Designing a minibinder for a FAS1-like dehydratase

The surface this binder covers on its target, a bacterial FAS1-like dehydratase domain-containing protein, combines the exposed edge of a beta sheet with a neighboring patch of helices. The edge offers backbone hydrogen bonds, while the patch offers nonpolar and small polar side chains, with charged residues nearby.

Target sequence: MVDKSIIGREYPEFTFEVEKGKIREFARAIGDKNPLYYDEKAAKEAGFEGLAIPPSFPTVFAMAGGLMEVMLGDLKLDLAKILHGGQQYEYFKPIKPGDTVTGKVRIANAFEKSGKAGTMDFIVMETTYTNQNGEKVLVDTSTMIQRR

The binder has 65 residues and folds into a short strand and three helices.

Starting sequence: RYKFKFDTMSPEVQELVDEAIEYLIKKGASPRKILAVQILIGIKRAEGMSIEETRKLVKEEIKDL

This is the structural model for those sequences.
């Protein structure tokens, strides 16, 4: 059962170093062959300061940092029972190789929905990312679902 | 400002997700791998990949577990 009192909880900050090798690895994992993710020369000719990131690349930021275990432990949730319900990345400034992004997550909403498969608990998380210059670069809104 | 969104909430995508989860559980895949495959499905569907193409991609991704 989701407890609405968790709305507004915050968790420790985490960092992610944006490296070209990680960009290439992610692009391969999603099967995207766009040369902007692999070939620095092509990316620079297209106007980027190095490899571009796939629009879905921020997916790796939160998974790298151990935050998931801290948050699930605090919320008493079992990762084995978690479904991914949705994701939105809102970009404010470019993210490029050489950047370090710092993420801070808060629980933005929590609610239940009932359907054919029973009651599902929805937890909406909002992570704000800042770069090494303290500039906001991304807001990540993520929805976790726990089936009962 | 630019937004990229994906989700797995449509019924046909949910069927693919359920199939993948069931297979991964039977193979003893880690919870993180199970979540990662769900995310992959959502990304490819948001990019316009058909459900059948997405199924083939997922099957190839998890065949060696």
């Amino acid at each position: 059962m989701v407890d609405k009192s968790i709305i507004g909880r915050e968790y420790p900050e985490f960092t992610f170093e944006v490296e070209k090798g990680k960009i290439r690895e992610f692009a391969r994992a999603i099967g995207d062959k766009n040369p902007l993710y692999y070939d620095e020369k092509a990316a620079k000719e297209a106007g980027f300061e190095g490899l571009a990131i796939p629009p879905s690349f921020p997916t790796v930021f939160a998974m790298a940092g151990g935050l998931m275990e801290v948050m699930l432990g605090d919320l008493k949730l079992d990762l084995a029972k978690i479904l991914h319900g949705g994701q939105q990345y809102e970009y404010f400034k470019p993210i490029k190789p050489g950047d370090t992004v710092t993420g801070k997550v808060r629980i933005a909403n929590a609610f239940e929905k009932s359907g054919k498969a029973g009651t599902m608990d929805f937890i909406v998380m909002e992570t704000t990312y800042t770069n090494q210059n303290g500039e906001k670069v991304l807001v990540d809104t993520s929805t976790m679902i726990q089936r009962r | 400002r630019y937004k990229f969104k994906f989700d797995t909430m449509s019924p046909e995508v949910q069927e693919l997700v359920d199939e993948a989860i069931e297979y991964l559980i039977k193979k003893g895949a880690s919870p993180r791998k199970i979540l990662a495959v769900q995310i992959l499905i959502g990304i490819k569907r948001a990019e316009g990949m058909s459900i059948e193409e997405t199924r083939k991609l997922v099957k190839e991704e998890i065949k060696d577990l």

At the start, binder residues Y2, F4 and F6 pair backbone to backbone with target Y91, Y89 and Q87. The binder's second helix lays L35, I39, L40 and I43 against the adjoining patch. A script chooses the replacements, and each candidate is built on the best design so far. All structures and binding effects described here are computed, not measured.

The first candidate, D7G, is computed to be positive for binding relative to the start. Binder position 7 sits in the loop after the strand, where aspartate only grazes target G85 and G86. Glycine brushes those residues and H84, while binder T8 loses its hydrogen bond to the H84 backbone and binder M9 leaves target I145. The gain may come from glycine's flexible backbone letting the loop settle more comfortably. D7G is carried forward.

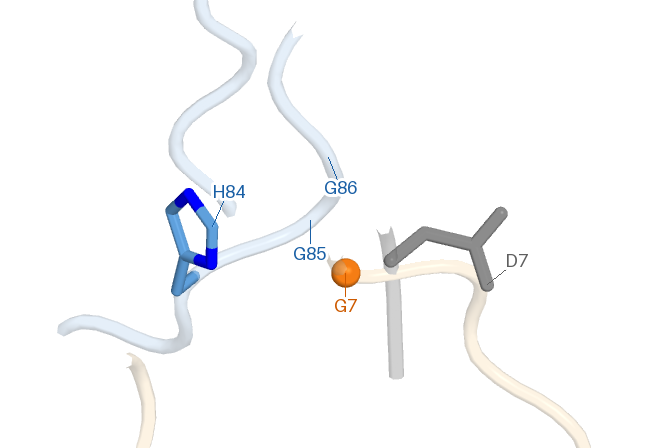
D7G beside target H84, G85 and G86, with the old side chain in gray, the new one in orange and target residues in blue. Throughout, dashed lines are the polar contacts of just the one model drawn; the text counts only contacts that most of the models share.

In the predictions, D18N appears to be neutral. D18, in the binder's first helix, forms a salt bridge with target R147, whereas the uncharged asparagine finds no lasting partner. The bridge may be worth little, as is common when water competes for both charges. The design keeps D18.

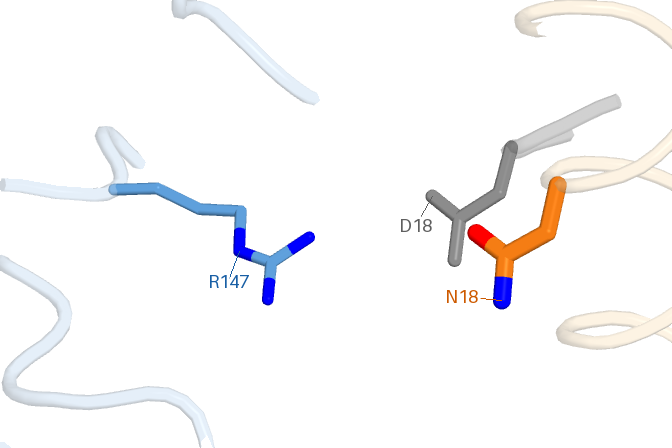
D18N with target R147.

The predicted affinity conferred by D18E/Q38F trails that of the best design so far by a wide margin. Beforehand, binder D18 pairs with target R147, and Q38 in the second helix rests on target L83 while hydrogen bonding to the backbone of I82 and H84. The altered binder cannot be placed reliably, so its contacts are unknown. A phenylalanine side chain cannot make glutamine's hydrogen bonds, which makes Q38F the likelier cause, though the pair does not isolate it. Both are dropped.

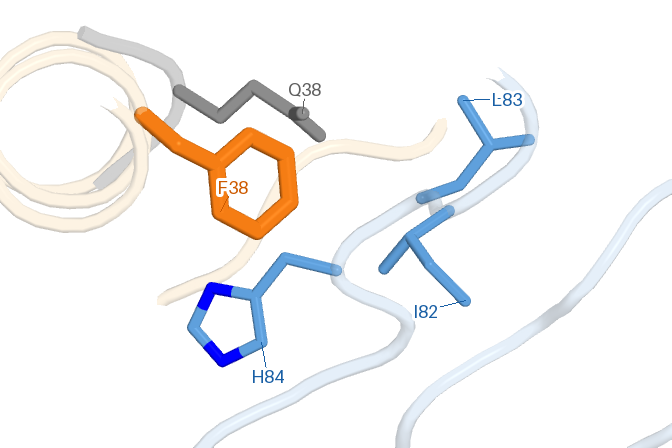
Q38F with target I82, L83 and H84.

R1S/F4Y probably improves binding, according to the model. At the binder's tip, serine trades arginine's salt bridge with target E90 for a hydrogen bond and close packing, and still touches target F92. In the strand, tyrosine preserves phenylalanine's contacts with target P55 and S56 and its backbone pairing with Y89. Binder K3 also gains contact with target Q88. Either replacement could be responsible, and both are kept.

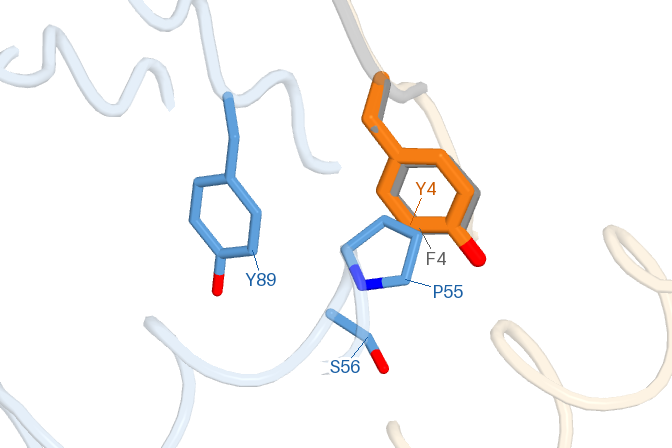
F4Y with target P55, S56 and Y89.

Computed against the best design so far, I43T is strongly negative for binding. Isoleucine in the binder's second helix spans target I30 and S56, but the smaller, more polar threonine reaches only S56. Binder F6 picks up target T59, which evidently does not compensate. This spot seems to need nonpolar bulk, and I43 stays.

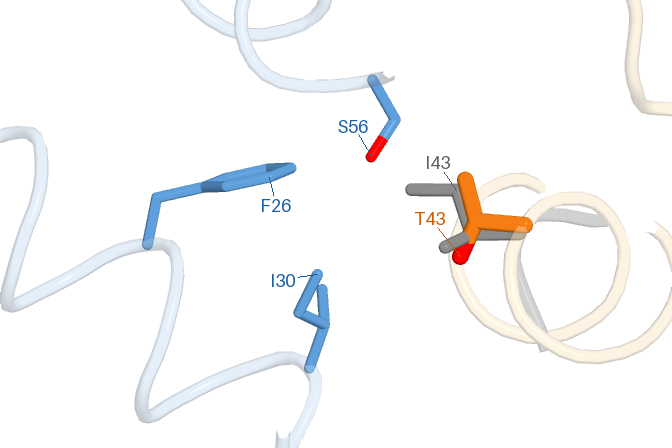
I43T with target F26, I30 and S56.

G7S appears to compromise predicted binding. Serine adds a hydrogen bond from the binder's loop to the backbone of target G85. Binder T8 regains its bond to target H84, and binder M9 lies against target G85 and I145, much as at the start. More contacts thus accompany a poorer result. Since glycine beats both aspartate and serine, backbone freedom may matter more here, and G7 is retained.

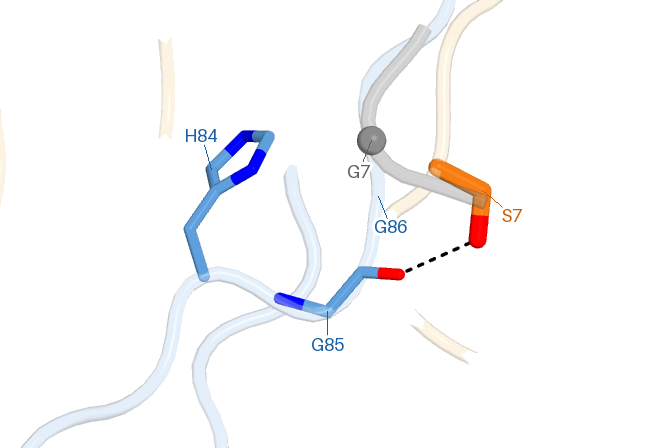
G7S with target H84, G85 and G86.

The modelled affinity with K3I roughly equals that of the best design so far. Lysine and isoleucine both lie across target Q88 and E90 from the binder's strand. Lysine's positive charge seems to add little despite the nearby glutamate. The replacement is not adopted.

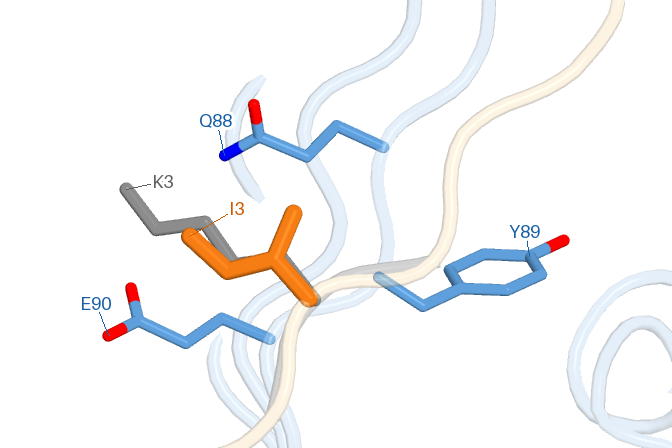
K3I with target Q88, Y89 and E90.

K3V probably makes no difference to computed binding. Valine is smaller and generally suits strands, and it touches the same target residues, Q88 and E90. Modest packing may be all this position needs, so K3 remains.

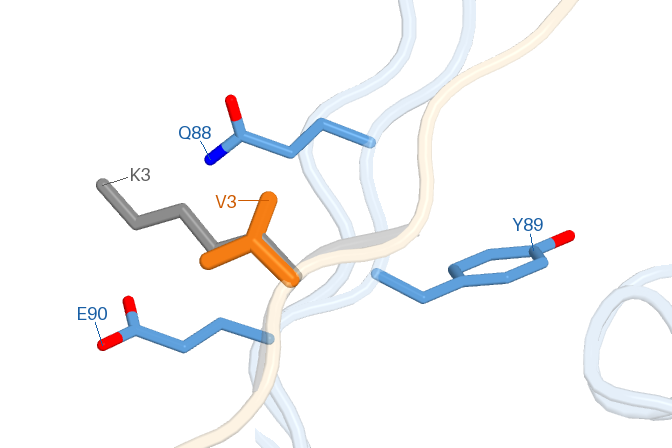
K3V with target Q88, Y89 and E90.

For Y2F/K5R, the computed outcome is flat for binding. At binder position 2, phenylalanine maintains both the packing and the backbone pairing with target Y91, suggesting that the hydroxyl is dispensable. Farther along the strand, arginine keeps lysine's contact with target Q88 and adds a hydrogen bond to it, with no net benefit for the pair. Neither is kept.

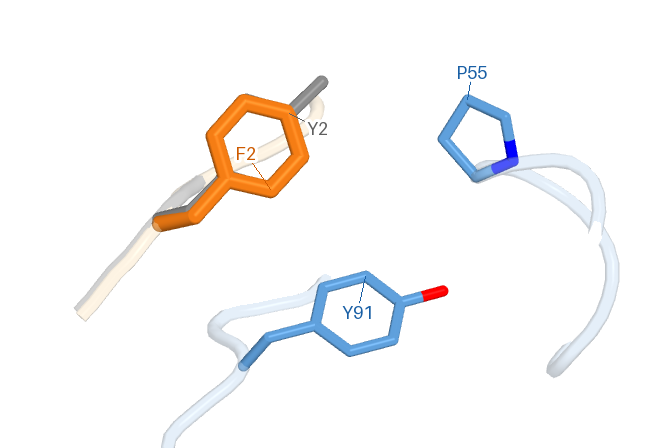
Y2F with target P55 and Y91.

In the model, F6M/D18L/I25N appears to weaken binding. The ring of binder F6 sits against target H84, Q87 and Y89. Methionine holds on to Q87 and reaches target T59, but loses both aromatic neighbors, although binder Y4 now leans on Y89. Leucine at binder position 18 replaces the salt bridge with glancing contact at target L83 and R147, and asparagine at 25 gives up target A80. Because losing that bridge is neutral in D18N, lost packing is a plausible cause, but no single replacement can be blamed. All three are discarded.

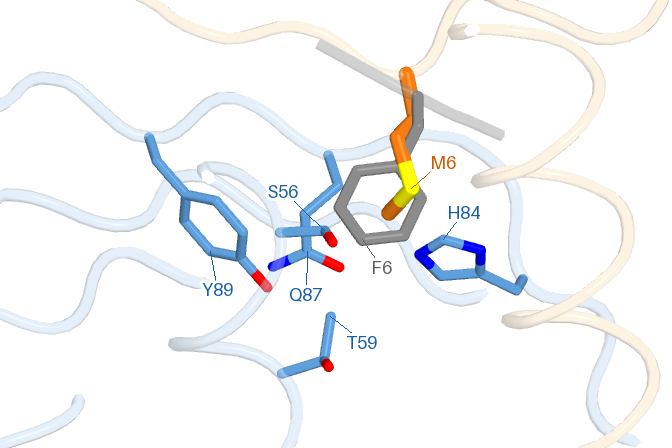
F6M with target S56, T59, H84, Q87 and Y89.

The affinity predicted for S1Y falls far below that of the best design so far. Like serine, tyrosine at the binder's tip hydrogen bonds to target E90 and contacts E90 and F92. Binder K3 loses target Q88, but the contacts do not explain so large a drop. S1 stays.

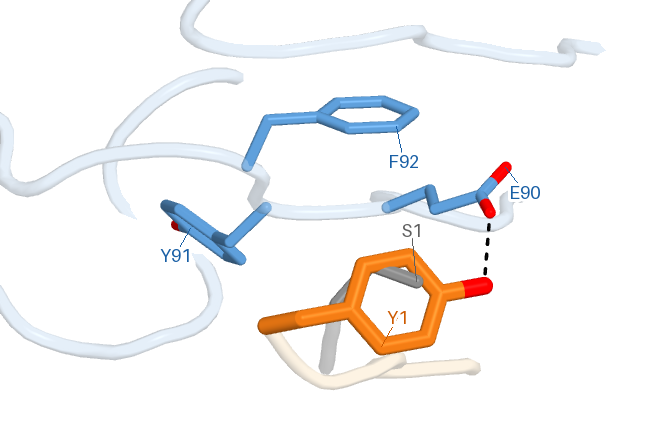
S1Y with target E90, Y91 and F92.

Y4L probably impairs binding in the model. Leucine keeps the strand's backbone pairing and touches target P55, S56 and Y89. Elsewhere, however, binder K3 loses target Q88 and binder I43 loses target I30. An aromatic ring here may help seat the strand and second helix together, and Y4 is retained.

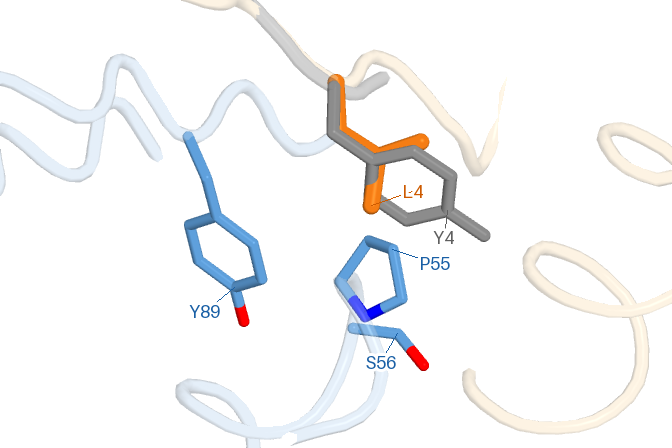
Y4L with target P55, S56 and Y89.

Computed against the best design so far, Q14L/L57F/E61R is positive for binding. None of the three original binder residues has a lasting contact with the target. Now, from the third helix, F57 rests on target G31, whose lack of a side chain can let a ring approach closely. R61 hydrogen bonds to the backbone of target R28 and A29, near the end of a helix, where carbonyl oxygens suit arginine better than glutamate. L14 in the first helix only skims target L83 and R147. The wider footprint plausibly explains the gain, though the individual shares are unknown. All three are carried forward.

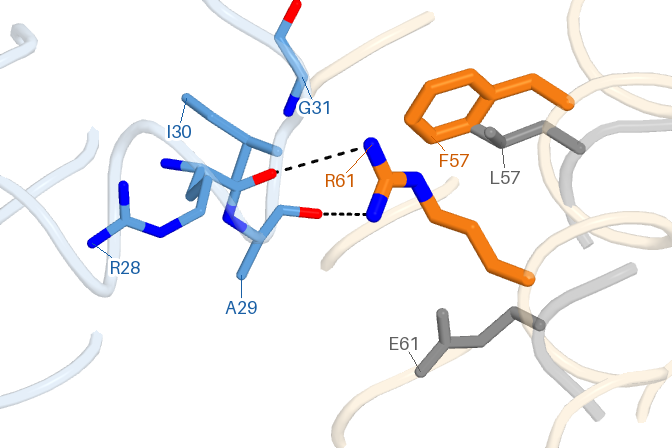
E61R and L57F with target R28, A29, I30 and G31.

By the calculations, K5E/P31F appears to be neutral. Glutamate in the binder's strand touches target Q88 as lysine does. In the second helix, proline contacts target L79 and A80, while phenylalanine reaches target M68, L72, L79 and I82. The two replacements could each be neutral or could cancel, and the pair is set aside.

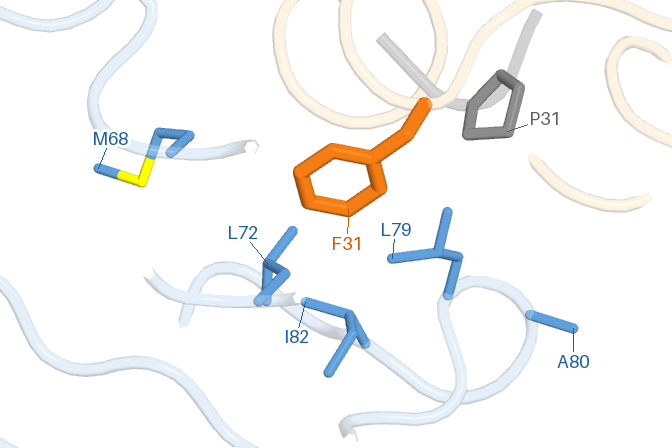
P31F, from the K5E/P31F candidate, with target M68, L72, L79, A80 and I82.

The expected affinity with P31F alone about matches that of the best design so far. The ring reaches the same nonpolar cluster, and binder R32 adds packing against target M63. The contacts leave it unclear why this brings no gain. P31 stays.

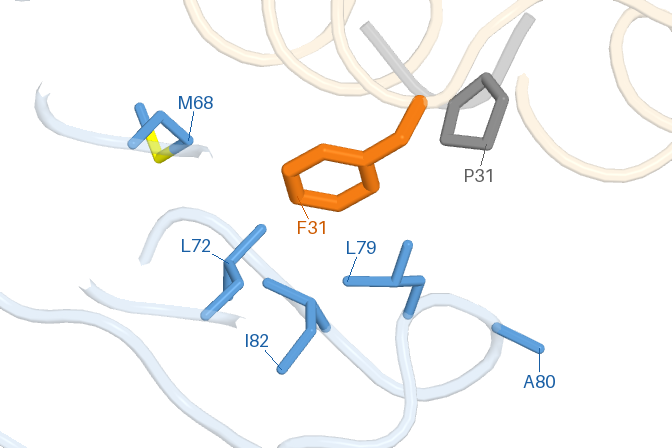
P31F alone with target M68, L72, L79, A80 and I82.

K5E alone probably leaves predicted binding unchanged. Either side chain lies against the uncharged target Q88, so the sign of the charge seems unimportant. The two single replacements suggest that no cancellation is hidden in the pair. K5 is kept.

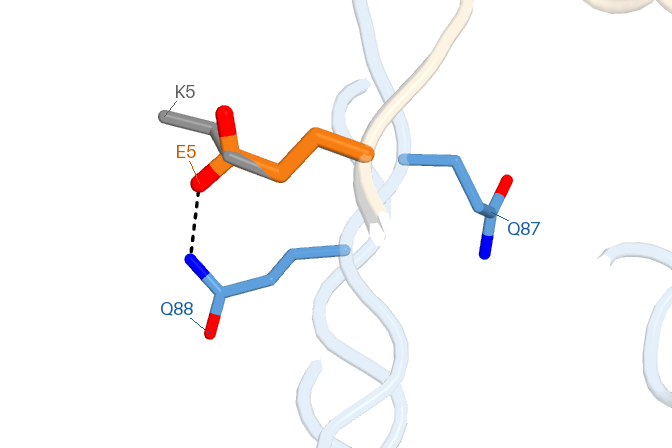
K5E with target Q87 and Q88.

I25R is computed to be flat for binding. In the best design so far, binder I25 has no persistent target contact, while the longer arginine hydrogen bonds to the backbone of target A80. The cost of pinning down a flexible side chain may offset that bond. It is not carried forward.

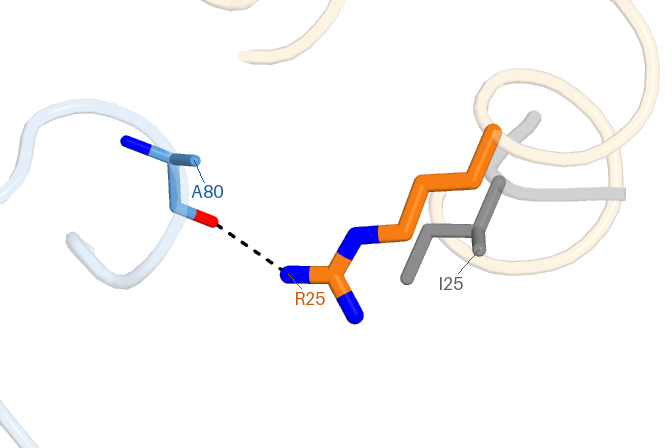
I25R with target A80.

In the predictions, S1F/Q38I appears to compromise binding severely, and no trustworthy bound arrangement emerges. The new side chains cannot reproduce the hydrogen bonds from binder S1 to target E90 or from binder Q38 to the backbone of target I82 and H84. Either replacement could be responsible, since S1Y and the earlier pair containing Q38F also fare much worse. Neither is kept.

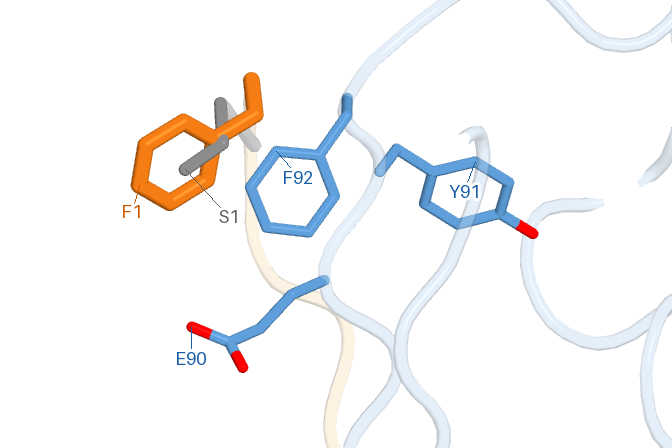
S1F with target E90, Y91 and F92.

The best design overall carries R1S/F4Y/D7G/Q14L/L57F/E61R. It is predicted to bind far better than the start, and its interface is modelled with confidence.

Final sequence: SYKYKFGTMSPEVLELVDEAIEYLIKKGASPRKILAVQILIGIKRAEGMSIEETRKFVKERIKDL

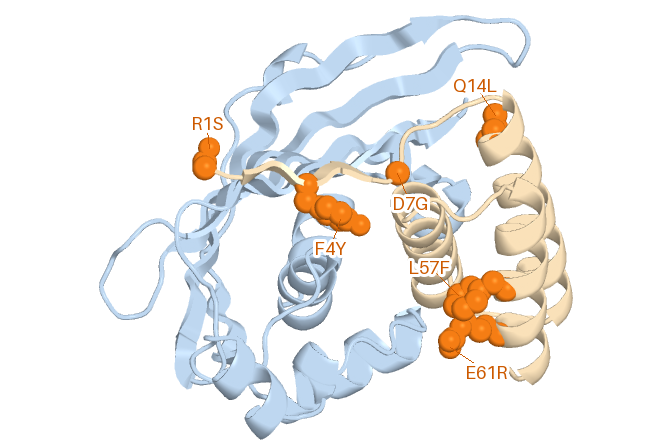
The final complex, with the target in pale blue, the binder in pale orange and the side chains that differ from the start as orange spheres.

Against this target, the predictions favor a binder strand whose positions 2, 4 and 6 pair with target Y91, Y89 and Q87. They prefer tyrosine to leucine at 4 and, less certainly, an aromatic ring at 6, with a small polar serine at 1 and glycine at 7 flanking the strand. In the second helix, they favor nonpolar isoleucine at 43 against target I30 and S56, and probably glutamine at 38 to bond with the target backbone. F57 and R61, favored as a group with L14, extend the interface to target R28, A29 and G31.

Binder positions 3 and 5 tolerate the changes of charge tried, the salt bridge at 18 seems optional, and added contacts at 25 and 31 bring no predicted benefit. The predictions argue against a bulky ring at 1, aspartate or serine at 7, a smaller polar residue at 43 and, on the evidence of paired replacements only, a nonpolar residue at 38.